The target was a Barstar (barnase inhibitor) domain-containing protein from Micromonospora.

Target sequence: MVDEHAGRVPDWLIVCHDGDLDVSGAVVLAGATTRTRAGFFAALASVLALPAYLGETWDALSDVLRDRLDAGPLTVLITDAGQLLVDEPSDQHGLLLAVLGDLATSAPHPLRVVLNETAPS

Starting nanobody, numbered sequentially along the chain: EVQLVESGGGLVQPGRSLTLSCAASGFPDPDLAMGWYRQAPGKQRELVAAIGTTAAIYADSVKGRFTISRDNAKNSIYLQMNSLRPEDTALYYCARFDYEGLYDTIVWGQGTQVTVSS

Computed backbone of the complex, before any changes:
Amino acid sequence: MVDEHAGRVPDWLIVCHDGDLDVSGAVVLAGATTRTRAGFFAALASVLALPAYLGETWDALSDVLRDRLDAGPLTVLITDAGQLLVDEPSDQHGLLLAVLGDLATSAPHPLRVVLNETAPS
Amino acid sequence: EVQLVESGGGLVQPGRSLTLSCAASGFPDPDLAMGWYRQAPGKQRELVAAIGTTAAIYADSVKGRFTISRDNAKNSIYLQMNSLRPEDTALYYCARFDYEGLYDTIVWGQGTQVTVSS
């Protein structure tokens, strides 16, 4: 629900509620691997072939993704997105979205993030 | 209902400083991230800084000049803006990230205008 003081859902973020969504060209993270911040960073590093020794801070994530977005557009699909960061304190979800939003508006190539809240069948 | 009220905006000369404040009322949740965004005319709203319980993040354009801080006892966040430039002119919004299973819900304030002009 959006009230008069709420911002709009940004163009870079798509939330889906159905089935086996297939997004052409997307890197795919299984939600079960993203329950912690460390798991999310590891899953993302794996699908993007990034160095595993990168720091686990939001600033480190921002730097790595900005470097990736220098090379071209990126679409990330997170399946079963209700699992995303559920084992972390609630502020971590907001910090993730702040990082992704900053990248989406400031990086040279587009970032799109698709959160599918329904597990793949 | 959470309400966010910004204050501290104004007209300042380049190179000067301002401090913005944002107080949360209603059902504040000190465990949720909060932040500052800004929007110049004709541009998209963009992140300035965000702060959680253990960390803060900054947009590259403000790193080293702006500092976000949080006072949980007052349910407030602050933005210390130093070395202001004309490019910092914008309407500054306070935000709280309300993600109780709704990834696209952000609570916004009404905004406070910052104008940097000689």

All structures and outcomes here were predicted by a model rather than measured, and real binding may differ.

Trial 1 made the mutation A55R in the binder's CDR2, and the modelled interaction got much weaker. Alanine had only grazed target L95, and with arginine the binder could not be placed reliably. The added length or positive charge probably suited this spot poorly.

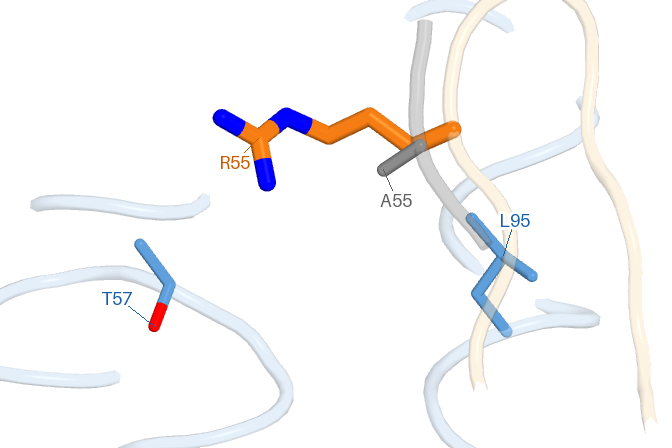
A55R beside target T57 and L95, with the old side chain gray, the new one orange and target residues blue. Only one of the repeated predictions is pictured each time, with dashes for its possible hydrogen bonds; the text goes by what most predictions agree on, which may be fewer bonds.

Trial 2, F97T in CDR3, scored far below the starting design. Phenylalanine had rested against G94 in a target helix, whereas threonine gave no dependable complex. Glycine leaves a helix surface open for a broad ring to cover, and threonine was probably too small and polar for that job.

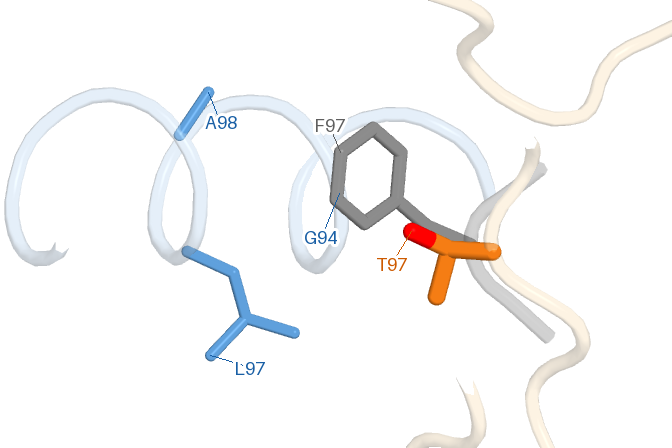
F97T with target G94, L97 and A98.

In trial 3, G101K in CDR3 was predicted to weaken binding. Neither residue held a steady contact with the target, but the binder shifted: its T105 met target L97, and its D60 lost a salt bridge to target R66. Glycine may have allowed a loop shape that lysine disfavored.

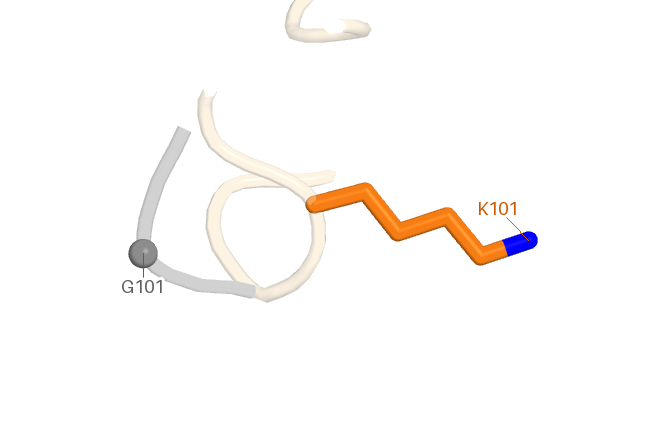
G101K, with the old binder laid onto the new pose and no target residue close enough to draw.

Trial 4, I51L in CDR2, left predicted binding about unchanged. Both isomers only brushed target L95, which may explain the tolerance. New contacts from binder D104 to target H93 and L97, and from binder T105 to target R8, brought no net gain, and the mutation was not kept.

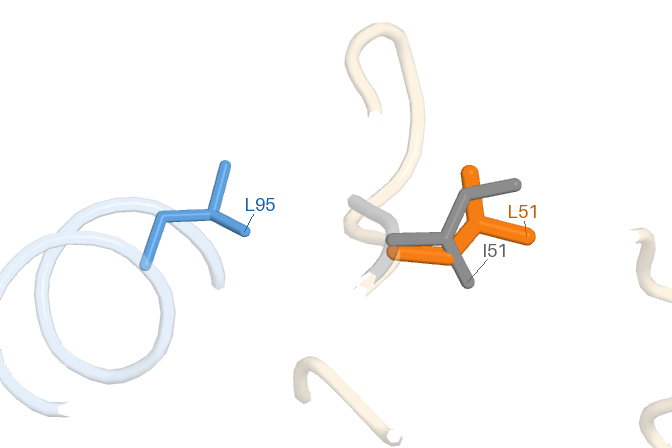
I51L beside target L95.

Trial 5 combined F97I and D104E in CDR3 and scored below the start. Isoleucine still lay against target G94, and glutamate reached target P10 and L97, where aspartate had lacked a steady partner. Losing the ring may have outweighed that extra packing, although the two mutations were not separated.

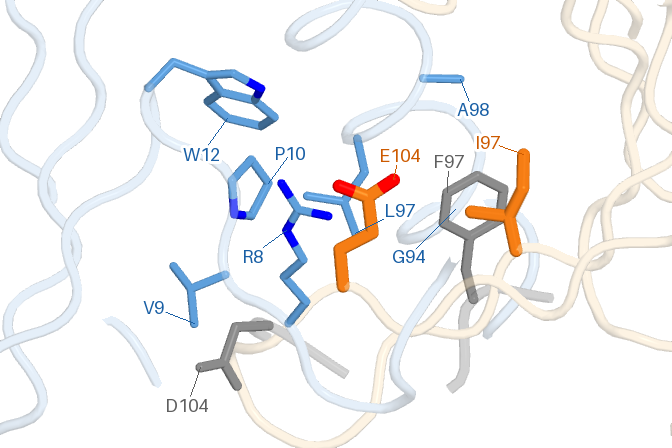
F97I and D104E with target R8, V9, P10, W12, G94, L97 and A98.

With A50Y and T53V in CDR2, trial 6 was predicted to weaken binding greatly. Binder A50 had sat just within reach of target L95 and A98, while T53 had hydrogen-bonded to target D91 through both backbone and side chain. No reliable arrangement emerged for the variant. Tyrosine may have crowded the helix, and valine lacks threonine's hydroxyl, so either could have been responsible.

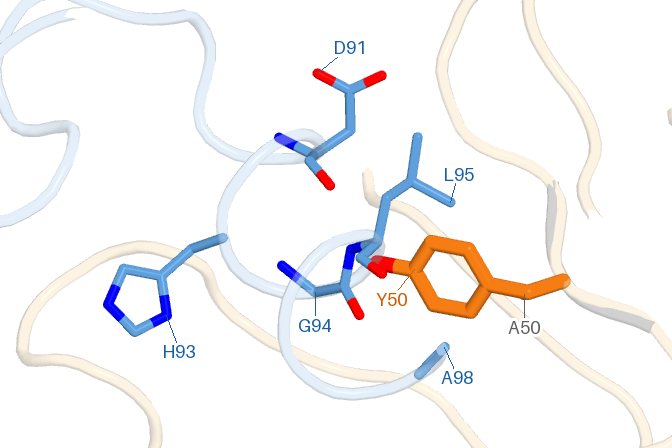
A50Y laid onto the earlier pose, with target D91, H93, G94, L95 and A98.

Trial 7 paired A33Q in CDR1 with T53K in CDR2 and scored far below the start. Alanine had fitted against target D91, G94 and L95, next to threonine's hydrogen bonds to D91. The model could not position the variant with confidence, plausibly because this close fit left little room for longer side chains.

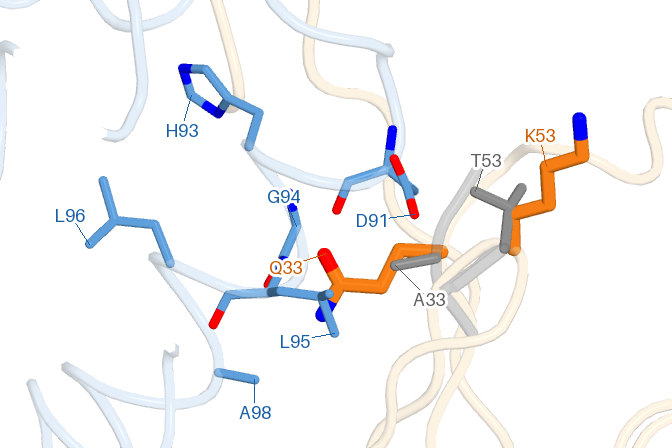
A33Q and T53K laid onto the earlier pose, with target residues including D91, G94 and L95.

Trial 8, D31N in CDR1 with Y103N in CDR3, scored about level with the start. Binder position 31 lost its backbone hydrogen bonds to target S90 and D91, and position 103 left target L115. Binder D29 gained a hydrogen bond to S90, which perhaps compensated.

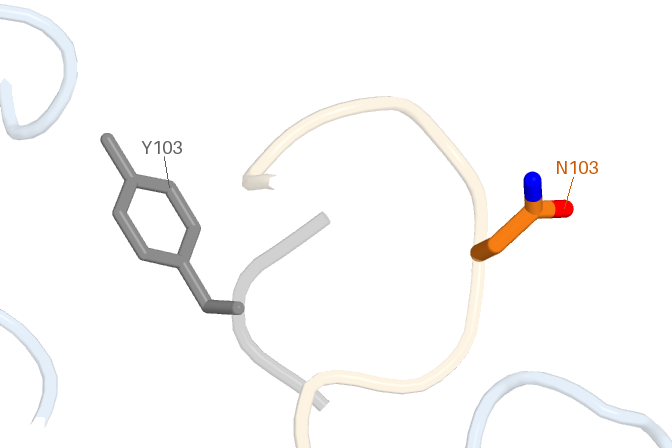
Y103N, with the old binder laid onto the new pose and no target residue within drawing range.

In trial 9, G52R in CDR2 and T105S in CDR3 made the modelled interaction far weaker. Glycine had lain close to target D91 and L95, while binder T105 had no steady contact. The variant yielded no trustworthy complex. Crowding by arginine seemed the likelier cause, though it was not tested alone.

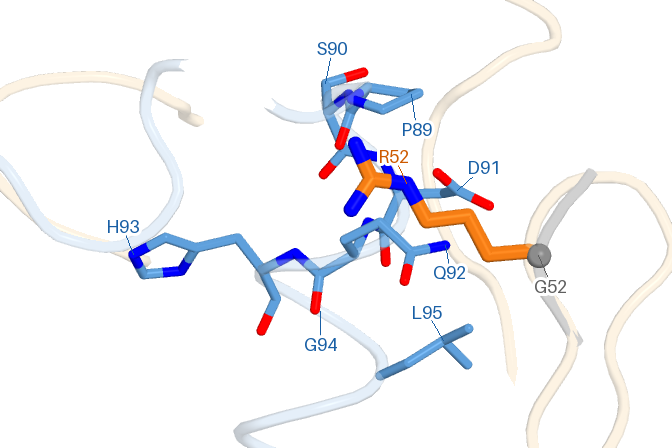
G52R laid onto the earlier pose, with target P89 through L95.

Trial 10, T105Y in CDR3, was predicted to strengthen binding, and this variant became the current lead. Unlike threonine, tyrosine made light contact with target loop residues G7 and R8. Binder D29 gained a hydrogen bond to target S90, while D31 lost its backbone bonds to S90 and D91. The larger ring may have offered more surface for packing, but such light contacts did not fully explain the gain.

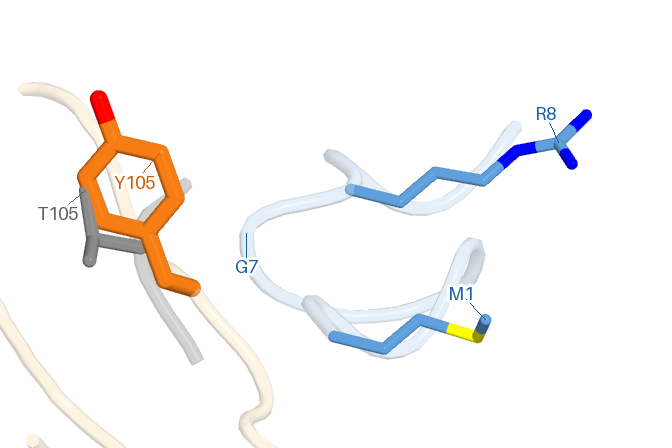
T105Y with target M1, G7 and R8.

Trial 11 added D31N and L32T in CDR1 and scored below the current lead. Asparagine restored a hydrogen bond between the binder backbone and that of target D91, but threonine only skimmed target S90, where leucine had packed. A polar, beta-branched residue may have suited the loop poorly, although neither mutation was isolated.

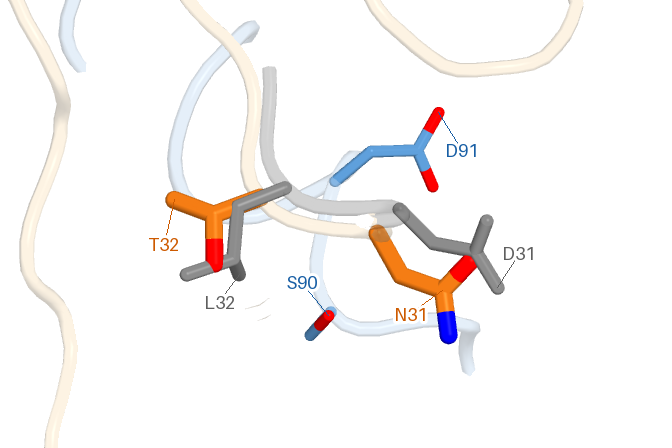
D31N and L32T beside target S90 and D91.

In trial 12, A55E in CDR2 made the modelled interaction stronger and was carried forward alongside T105Y. Where alanine had scarcely reached target L95, glutamate packed against it and formed a salt bridge with target R37. This also suggested a reading of trial 1: a long side chain could fit here, but the nearby arginine favored a negative charge over a positive one.

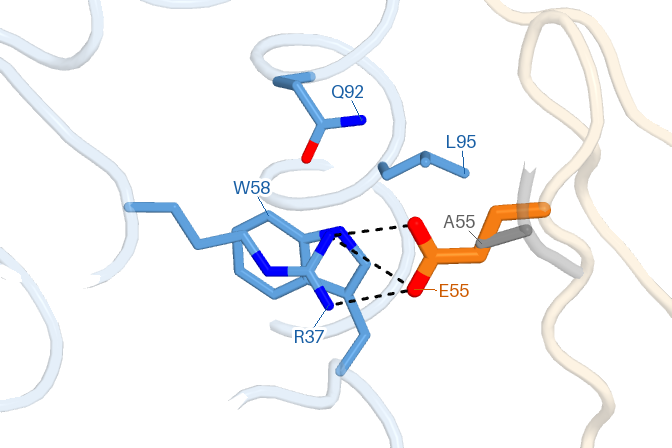
A55E with target R37, W58, Q92 and L95.

Trial 13, L32A in CDR1, made little difference to predicted binding, so the current lead stood. Alanine gave up leucine's packing against target S90. Elsewhere, binder E55 gained a hydrogen bond to the backbone of target W58, while Y105 lost the backbone bond to target R8 and the packing on L97 that it had in the current lead. These changes may have roughly cancelled.

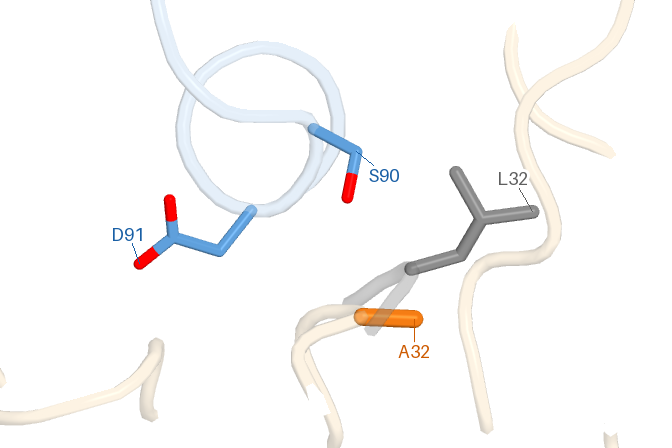
L32A beside target S90 and D91.

Trial 14, Y99P with Y105F in CDR3, scored on a par with the current lead and was not kept. Proline retained contact with target H93 but lost L97 and L115. Phenylalanine retained target L97 but lost V9, L13, V15 and the backbone bond to R8. A hydrogen bond from binder E55 to target W58 and a salt bridge from binder D60 to target R66 perhaps offset the lost packing.

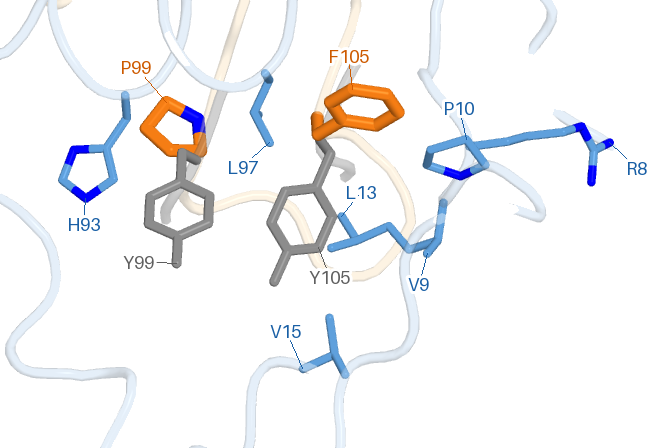
Y99P and Y105F with target R8, V9, P10, L13, V15, H93 and L97.

Trial 15 introduced A50L in CDR2, and the modelled interaction got far weaker. Leucine pressed against target L95 and A98, which alanine had only grazed. However, binder I57 lost its own contact with A98, and Y105 exchanged its backbone bond to target R8 for packing on G7. The added bulk probably disturbed how the binder sat on the helix, consistent with the tyrosine variant in trial 6.

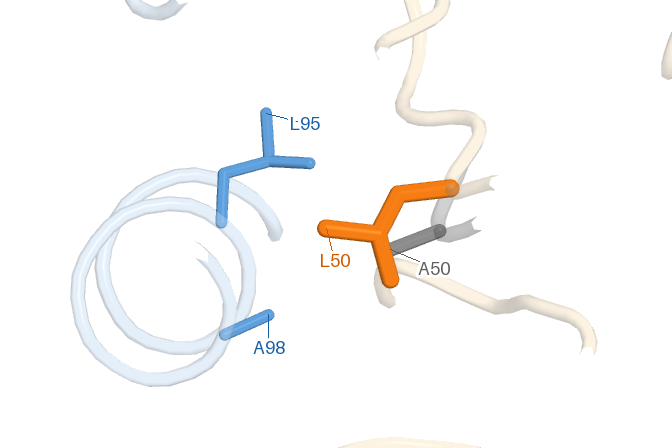
A50L beside target L95 and A98.

In trial 16, Y103I in CDR3 left predicted binding essentially the same, and the current lead stayed. A faint contact with target E117 replaced faint contacts with R8 and V9, and binder Y105 lost its backbone bond to R8. Neither side chain at position 103 appeared to contribute much in this setting.

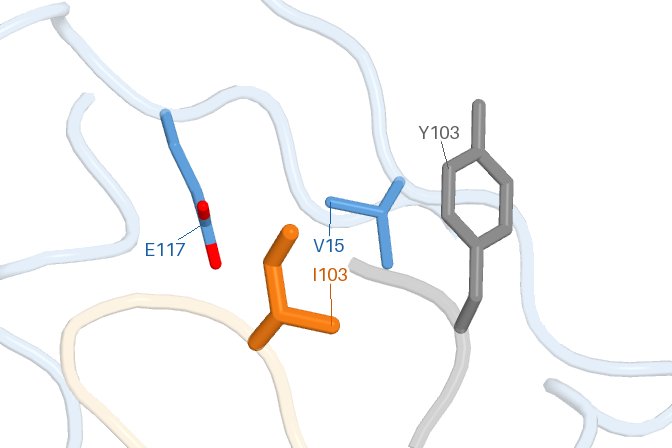
Y103I with target V15 and E117, the old binder laid onto the new pose.

Trial 17 combined L32A and Y103I, scored above the current lead and replaced it. The binder shifted, with I103 settling against L13 in a target strand and A32 only brushing target S90 and D91. Binder E55 gained packing on target T57 and a hydrogen bond to the W58 backbone, and binder I57 reached target D59. Binder Y105 lost its bond to target R8 and its packing on L97. Each mutation alone had been neutral on the same background, so the gain needed both, perhaps because two smaller side chains let the binder reseat.

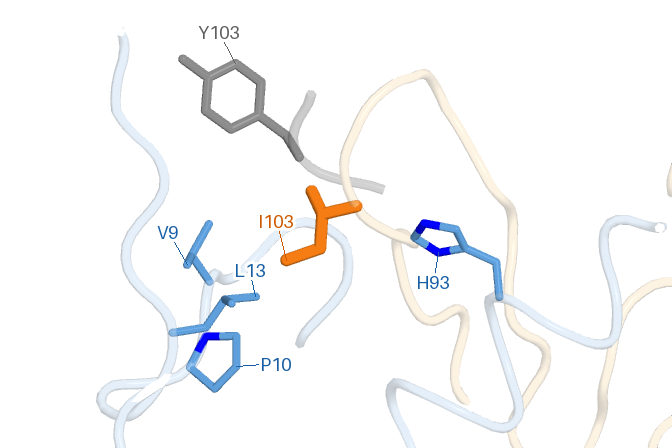
Y103I with target V9, P10, L13 and H93, the old binder laid onto the new pose.

Trial 18, G52S in CDR2, was predicted to weaken binding. Serine made fuller contact with target D91 and L95 than glycine had, yet even this small side chain may have crowded the helix or strained the binder's backbone.

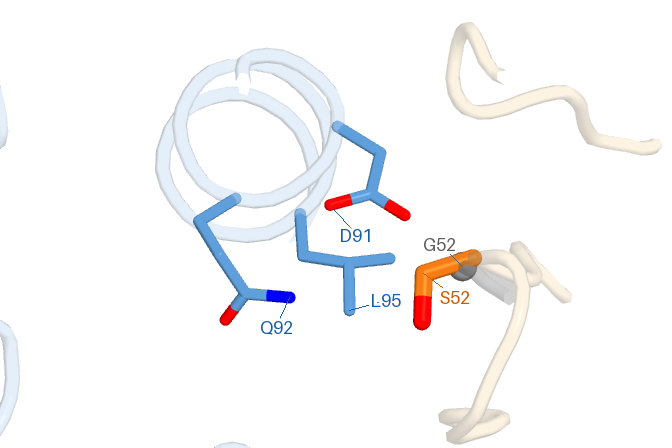
G52S with target D91, Q92 and L95.

Trial 19, D31E in CDR1 with G52D in CDR2, scored below the current lead. Position 31 lost its light contact with target S90 and D91, while D52 packed against target L95. Binder D29 lost its bond to S90, and D91 lost both the packing of binder A33 and the backbone bond from T53. New contacts from binder E55 to target W58 and L95, and a salt bridge from binder K63 to target D59, did not compensate. Bulk and negative charge near D91 were plausible causes, though G52D was not tested alone.

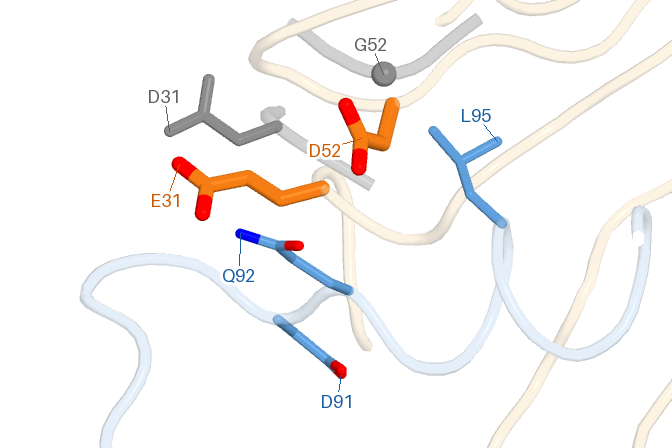
D31E and G52D with target D91, Q92 and L95.

The best design overall came from trial 17 and carried L32A, A55E, Y103I and T105Y. It scored far above the start, and its interface was predicted with confidence.

Final sequence: EVQLVESGGGLVQPGRSLTLSCAASGFPDPDAAMGWYRQAPGKQRELVAAIGTTEAIYADSVKGRFTISRDNAKNSIYLQMNSLRPEDTALYYCARFDYEGLIDYIVWGQGTQVTVSS

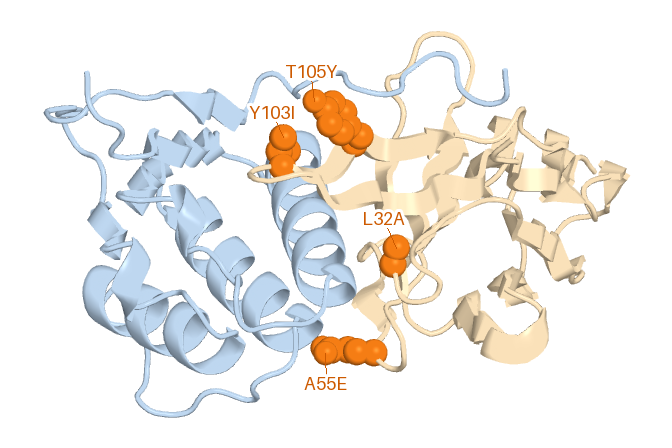
The final complex, with the target pale blue, the binder pale orange and side chains that differ from the start as orange spheres.

The predictions favored a binder fitted closely to the target's helical stretch from S90 to D102. That meant small residues at binder positions 33, 50 and 52, a hydrogen-bonding threonine at 53 facing target D91, and an aromatic ring at 97 over target G94, although positions 33 and 53 were changed only in paired mutations. Hydrophobic binder residues L47 and I57, never varied, covered target A98 and its neighbors.

Around this core, the predictions favored glutamate at binder position 55 beside target R37, tyrosine over threonine at 105, glycine at 101, and isoleucine at 103 together with alanine at 32. Untested framework salt bridges joined binder D60 to target R66 and binder K63 to target D63. The changes to avoid were a positive charge at 55, loss of the ring at 97, and larger side chains at 50 or 52, where extra contact came with weaker predicted binding.